Designing a minibinder against a RelE/ParE family toxin

The target was a type II toxin-antitoxin system RelE/ParE family toxin from Pseudomonadota.

Target sequence: MRIEWSDEAQLDLVDIQSWIEQSNPRAAETLRAAIASGVGRLSQAPHAFPQGRVVGTREYVVHPNYILIYSIDATVVTVLRLLHARRQYP

Starting minibinder: QREGEKVSDSEARSYMIDFWLMFGSRAAKEAGKRALREYRRRGGNMTLEEFAETFVKFFPSPEVEEFARSIAQ

A model of the two together, with the target as the first chain:
């Protein structure tokens, strides 16, 4: 299935990556790679991960400290948020 | 068939993110931003094929050509 990123999720990704890259470029690259691999899995098996705290969403722990929040429509998986695991959510 | 539907701004942004995630380097991140900036400079007047080629323009490699081909289908 095709993957799209909401406006909020795009900002989440840019903010998190930019912040980590300033202090630890290797950790930023590790996170990028984990997210890329996780998006590949979402594309292939979008129903594989648990239903989320918000109705109509699912949560995928893509990295020990980061969670992708996403939804599934007929032909598209939409990444709604990328959040640090300790951040308040919703 | 229409003569190449124009890519929406939200699609262009999503493809930029996909590009960055796939290639990962700071140079690839900057090339993706340049591709999106070019799309917006033209007022969004690009087909998917044209937009896909901007990634090749700003970050030429065989792998980016494959990426461009995969999204332009």
């Amino acid at each position: 299935m095709r993957i799209e990123w909401s406006d909020e999720a795009q900002l989440d990704l840019v903010d998190i990556q930019s912040w980590i890259e300033q202090s630890n470029p290797r950790a930023a690259e590790t996170l990028r790679a984990a997210i890329a691999s996780g998006v590949g899995r979402l594309s292939q098996a979008p129903h594989a991960f648990p239903q989320g705290r918000v109705v109509g969403t699912r949560e995928y722990v893509v990295h020990p400290n980061y969670i992708l929040i996403y939804s599934i429509d007929a032909t598209v998986v939409t990444v709604l948020r990328l959040l640090h695991a300790r951040r308040q959510y919703p | 068939q229409r003569e190449g539907e124009k890519v929406s701004d939200s699609e262009a942004r999503s493809y930029m993110i996909d590009f960055w995630l796939m290639f990962g380097s700071r140079a690839a991140k900057e090339a993706g931003k340049r591709a999106l900036r070019e799309y917006r400079r033209r007022g969004g007047n690009m087909t998917l094929e044209e937009f896909a080629e901007t990634f090749v323009k700003f970050f030429p490699s065989p792998e980016v050509e494959e990426f461009a081909r995969s999204i332009a289908q």

Every structure and binding outcome described here was predicted by computation rather than measured.

Step 1. When R13T+L21V+R26K was introduced into the starting design, predicted binding declined. In the binder's first helix, Arg13 had formed a salt bridge with target Asp7, and Leu21 had rested against target Trp5, Leu13 and Ile35. In its second helix, Arg26 had paired with target Glu21. The variant could not be placed reliably, perhaps because valine fell short of that hydrophobic patch. The starting sequence remained the working design.

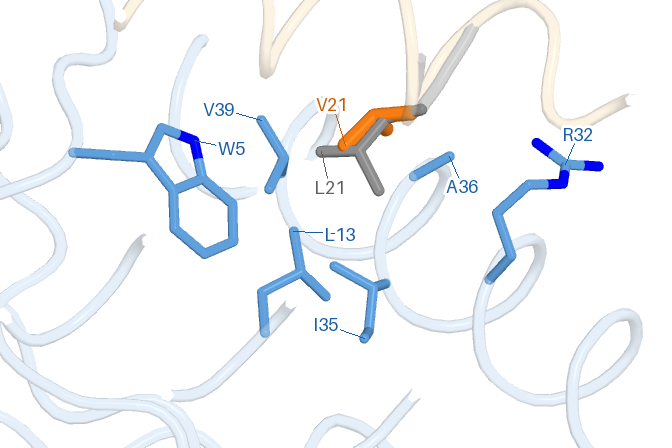
L21V, laid onto the earlier pose near target Trp5, Leu13 and Ile35, with the old side chain gray, the new one orange and target residues blue. In every panel, a dashed line is a polar contact in that particular model; some don't hold up in repeat predictions, and the text doesn't count them.

Step 2. In the S10R+D18N+L48V variant, the predicted interaction was greatly strengthened. Binder Asp18 had only grazed target Ile3 and Trp5, whereas Asn18 hydrogen-bonded to the Ile3 backbone and to Trp5. An amide can donate hydrogen bonds as a carboxylate cannot, which plausibly suited this exposed strand. The new Arg10 merely brushed the target, and position 48, in the third helix, stayed clear. All three substitutions entered the working design.

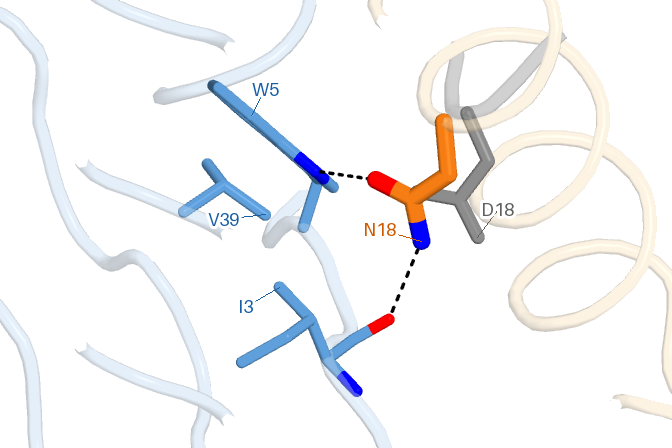
D18N beside target Ile3, Trp5 and Val39.

Step 3. With Y15L+L21K+G24A in place, the binder was predicted to fall far short of the working design. Binder Tyr15 had leaned on target Arg2, Leu21 had packed against Trp5, Ile35 and Ala36, and the loop residue Gly24 had lain near Glu29 and Arg32. No dependable pose emerged. My suspicion fell on lysine, whose charge would be costly to bury among nonpolar side chains.

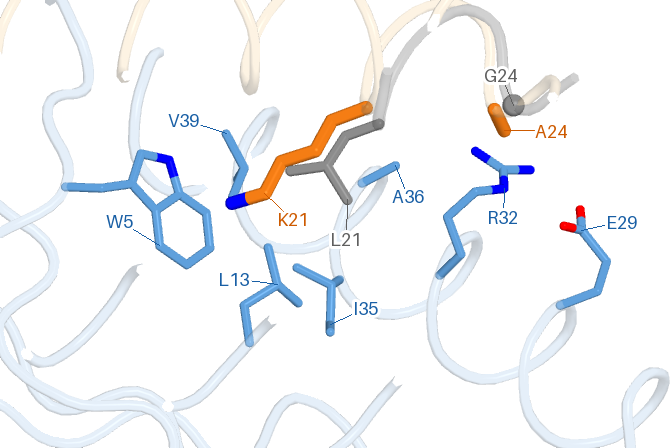
L21K+G24A, laid onto the earlier pose near target Trp5, Glu29, Arg32 and Ile35.

Step 4. For R2Q+S14E+N18Y, predicted affinity dropped sharply. Binder Ser14 had sat against target Glu4 and hydrogen-bonded to the Trp5 backbone, next to the bonds made by Asn18. The model gave no trustworthy new arrangement. Larger residues probably disrupted this close polar fit, outweighing any relief from removing binder Arg2, which had lain near the like-charged target Arg2.

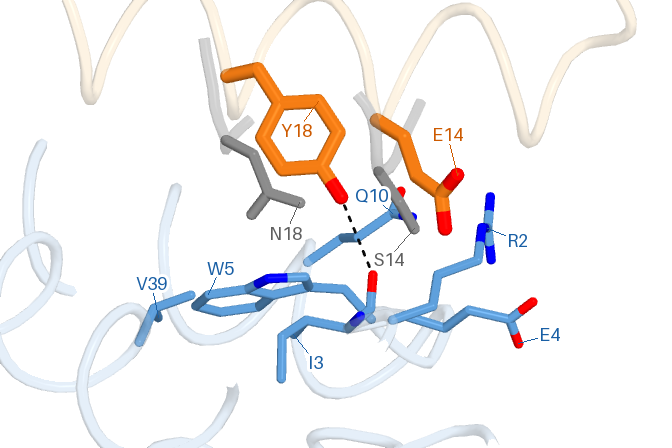
S14E+N18Y beside target Ile3, Glu4 and Trp5.

Step 5. R10K+E11D+W20Y appeared to impair modelled binding severely. Binder Glu11 had formed a salt bridge with target Arg2, but the shorter Asp11 lost it while staying near the negative Glu4. Binder Trp20 had covered target Leu13, Gln17 and Arg32. Tyrosine kept Arg32 and hydrogen-bonded to Gln17, but left Leu13. Lys10, like arginine, made only glancing contact. These seemingly conservative changes may have cost too much reach.

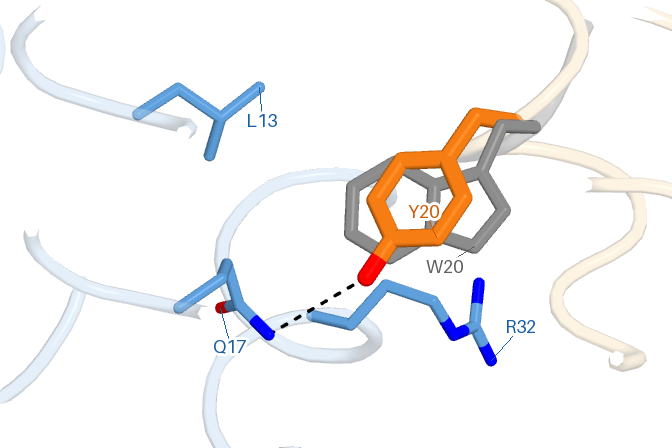
W20Y beside target Leu13, Gln17 and Arg32.

Step 6. Once the binder acquired Y15V+N18K+L21S, the complex was predicted to be far less stable, and its geometry became uncertain. Binder Asn18 gave up the amide that had bonded to target Ile3 and Trp5, while serine offered little to the patch Leu21 had covered. Either could explain the result, and the loss of the Tyr15 ring beside target Arg2 could not be judged separately.

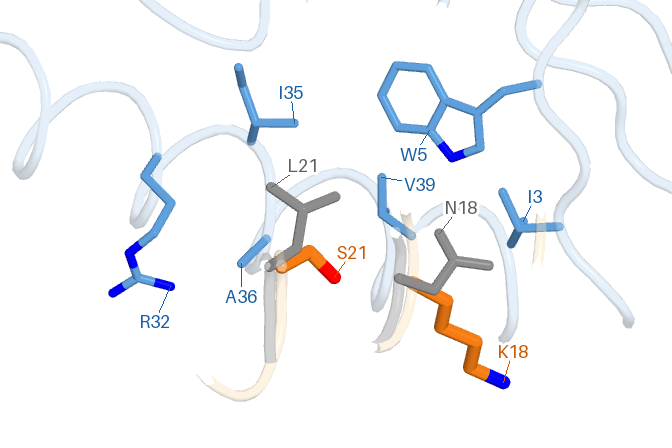
L21S+N18K, laid onto the earlier pose near target Ile3, Trp5, Ile35 and Ala36.

Step 7. When R2H+Y15R+I17L was introduced, computed binding declined. Binder Ile17 had packed on target Trp5 and Gln10, and leucine exchanged Trp5 for Leu13. His2 fell away from target Arg2, but the new Arg15 put another positive charge beside it. That repulsion and the lost tryptophan contact may have outweighed a fresh salt bridge between binder Arg10 and target Glu4.

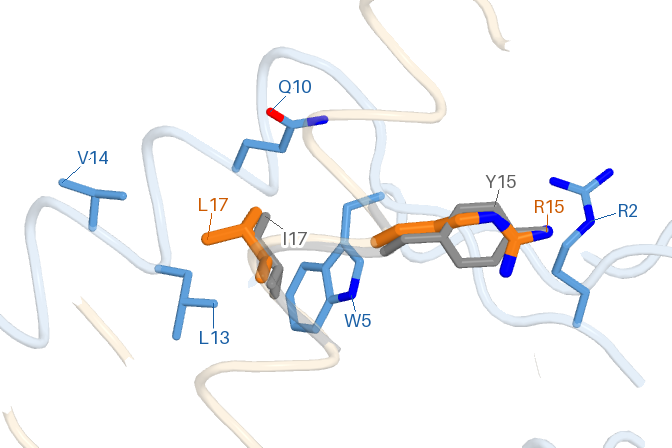
I17L+Y15R beside target Arg2, Trp5, Gln10 and Leu13.

Step 8. In the G4N+R10S+I17T variant, the predicted interaction was roughly preserved, and the working design stayed as it was. Binder Thr17, branched like isoleucine, kept target Trp5 although it lost Gln10. Position 4, in a loop, had no lasting contact either way. Returning to Ser10 without an evident penalty suggested that Arg10 had not been the main source of the gain in step 2.

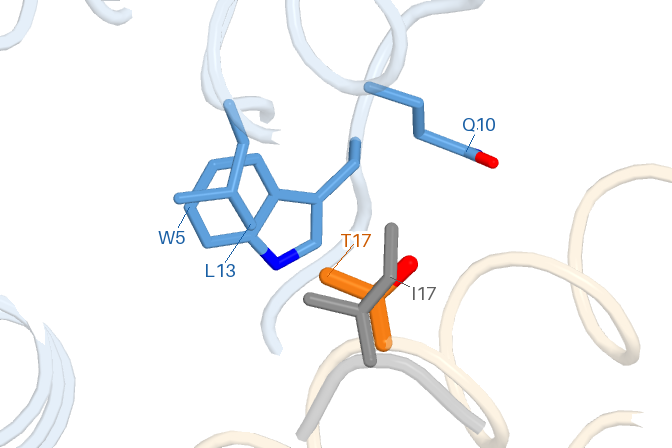
I17T beside target Trp5, Gln10 and Leu13.

Step 9. With R13Q+E49R+F59M in place, the binder was predicted to outbind the working design. Binder Gln13 still packed on target Gln10, but lacked arginine's hydrogen bond to it and salt bridge to Asp7. Binder Arg10 took over that bridge, so one arginine here seemed enough. Positions 49 and 59 lay off the interface, and the contacts did not fully explain the gain. All three substitutions were carried forward.

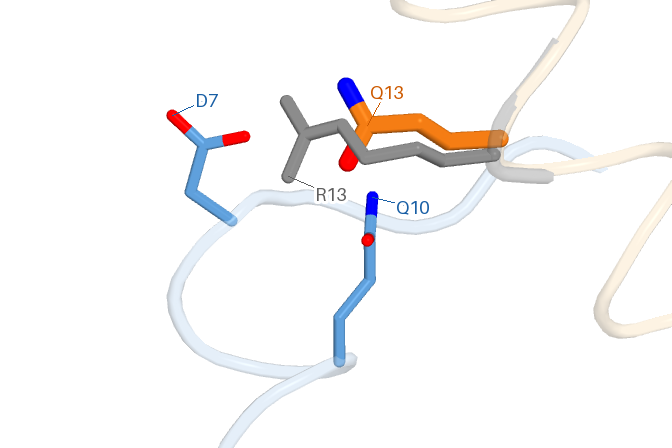
R13Q beside target Asp7 and Gln10.

Step 10. For R10L+E11D+I17M, computed affinity fell steeply. Binder Leu10 could not maintain the salt bridge to target Asp7, and Arg13 was no longer there to supply one. Asp11 kept its bridge to target Arg2 this time, and Met17 added Leu13 to its contacts with Trp5 and Gln10. The clearest loss was therefore the charge pair at Asp7, although it was not tested alone.

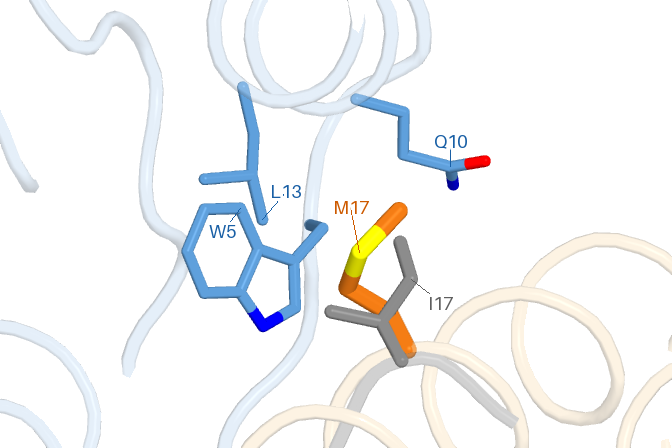
I17M beside target Trp5, Gln10 and Leu13.

Step 11. S14F+L21W+M22D appeared to weaken predicted binding greatly, leaving no reliable pose. Phenylalanine removed the binder's Ser14 hydroxyl from beside the target Trp5 backbone, and tryptophan was probably too bulky for the space Leu21 had occupied by Ile35 and Ala36. Binder Met22 had only skimmed target Arg32, so it had little direct contact to lose.

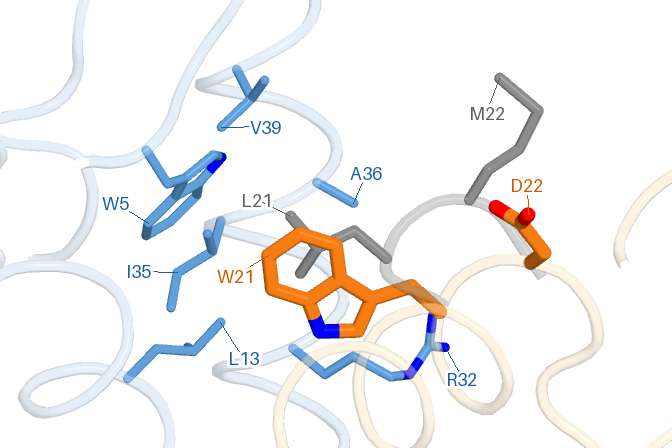
L21W+M22D beside target Trp5, Arg32, Ile35 and Ala36.

Step 12. Once the binder acquired Q13H+I17S+M22Q, the modelled complex was less stable. His13 still lay against target Gln10, and Gln22 remained at the fringe of Arg32. Ser17 kept target Trp5 but lost Gln10, as threonine had without evident harm. Here, however, binder Arg10 also lost its bridge to target Asp7. That loss, or serine's smaller nonpolar surface, may have made the difference.

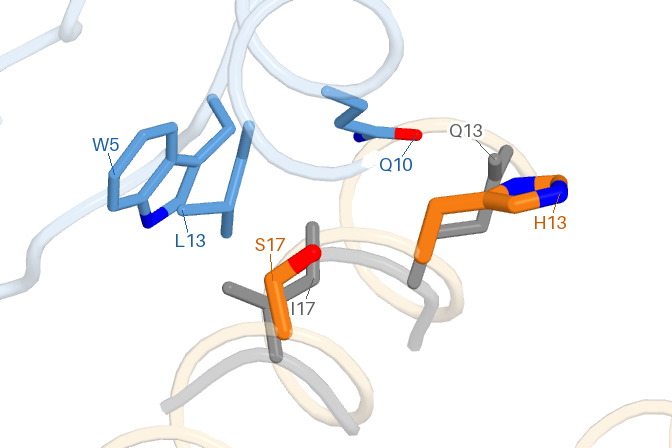
I17S+Q13H beside target Trp5, Gln10 and Leu13.

Step 13. When E11K+S14P+N18Y was introduced, predicted binding declined drastically, and the binder had no well-defined position. All three sites had faced the target's first strand. Lysine reversed the charge that had paired with target Arg2, while proline and tyrosine replaced the side chains bonded to Trp5 and Ile3. Proline may also have distorted the binder's helix.

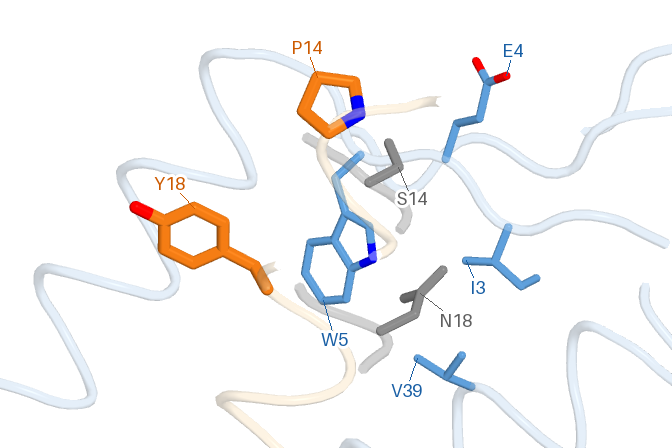
N18Y+S14P, laid onto the earlier pose near target Ile3, Glu4 and Trp5.

Step 14. In the Y15L+M22V+F55L variant, the predicted interaction was strengthened. Binder Tyr15 had by now been only brushing target Arg2, and Leu15 made no persistent contact. Val22 stayed marginal to target Arg32, and position 55, in the third helix, remained away from the target. The contacts did not explain the improvement, but all three substitutions joined the working design. Tolerance of Y15L here also pointed to the other substitutions as the trouble in step 3.

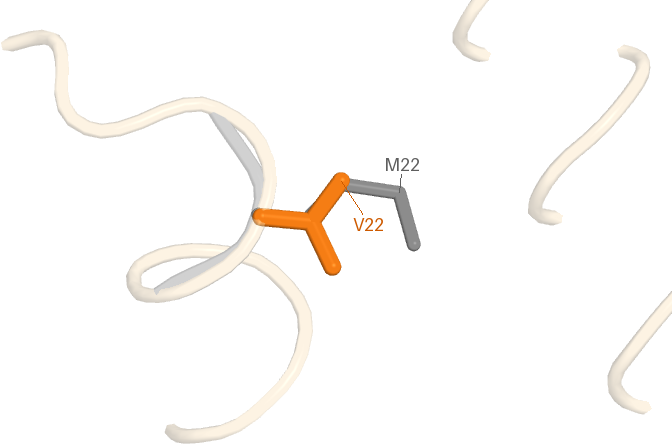
M22V, with no target residue close enough to be drawn.

Step 15. With R2L+E11D+N18H in place, the binder was expected to underperform the working design by a wide margin. It could not be positioned with confidence. Binder Glu11 had both packed and paired with target Arg2, and aspartate offered less reach. Histidine can form hydrogen bonds, but its ring perhaps could not reproduce the fit of Asn18 to target Ile3 and Trp5. Removing the binder's Arg2 again brought no rescue.

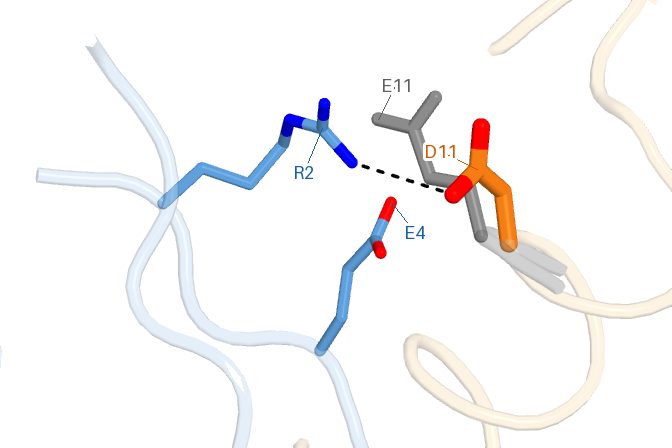
E11D beside target Arg2 and Glu4.

Step 16. For R10P+I17M+N18M, predicted affinity declined markedly. Binder Arg10 had bonded to the target Trp5 backbone and paired with Asp7, whereas proline held neither. Met17 shifted from target Trp5 toward Leu13. Met18 packed on Trp5 and Val39, but lost asparagine's hydrogen bonds. I inferred that added hydrophobic contact was a poor exchange for these polar links.

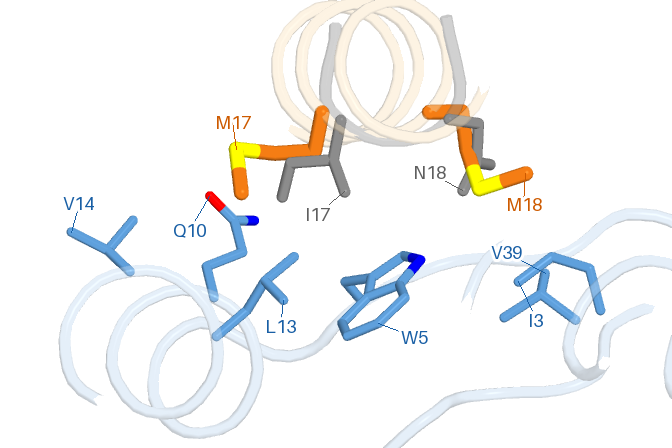
I17M+N18M beside target Ile3, Trp5, Leu13 and Val39.

Step 17. S14P+N18F+L21A appeared to impair computed binding severely, and no credible pose was found. Neither proline nor phenylalanine could supply the side-chain hydrogen bonds that binder Ser14 and Asn18 had made to the target strand. Alanine would also have left much of the patch at target Trp5, Ile35 and Ala36 uncovered.

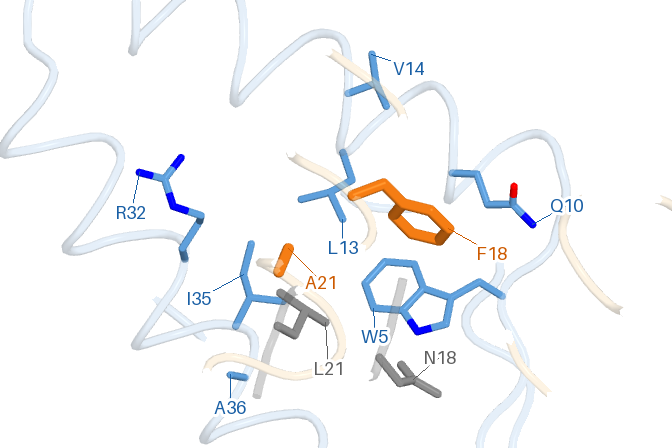
L21A+N18F beside target Trp5, Ile35 and Ala36.

The best design was the one from step 14, carrying S10R+R13Q+Y15L+D18N+M22V+L48V+E49R+F55L+F59M. Its interface was confidently modelled, and it was predicted to bind far better than the start.

Final minibinder: QREGEKVSDREAQSLMINFWLVFGSRAAKEAGKRALREYRRRGGNMTVREFAETLVKFMPSPEVEEFARSIAQ

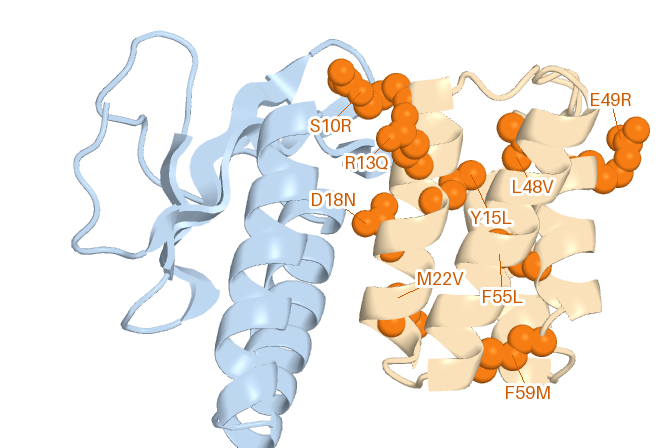
The whole final complex, with the target pale blue, the binder pale orange and side chains that differ from the start as orange spheres.

So what did this target want? The predictions favored a binder whose first helix met the strand around target Trp5 with small polar side chains. Ser14 bonded to the Trp5 backbone, and Asn18 to Trp5 and the Ile3 backbone. Beside them, they favored a medium-sized hydrophobic residue, Leu21, against target Trp5, Ile35 and Ala36, with its backbone bonded to Arg32. Every variant that replaced Ser14, Asn18 or Leu21 fared worse, although always with other substitutions present.

Around that core, the predictions favored a branched residue at binder position 17 touching target Trp5, with isoleucine retained and threonine tolerated, and the broad ring of Trp20 against target Gln17 and Arg32. They also favored long charged side chains, Arg10 for target Asp7 and Glu11 for target Arg2, with neutral Gln13 sufficient against target Gln10. They disfavored variants that put proline in the contact helix, crowded positions 14 or 18, shortened or reversed the charge at 11, or made position 21 smaller, bulkier or charged.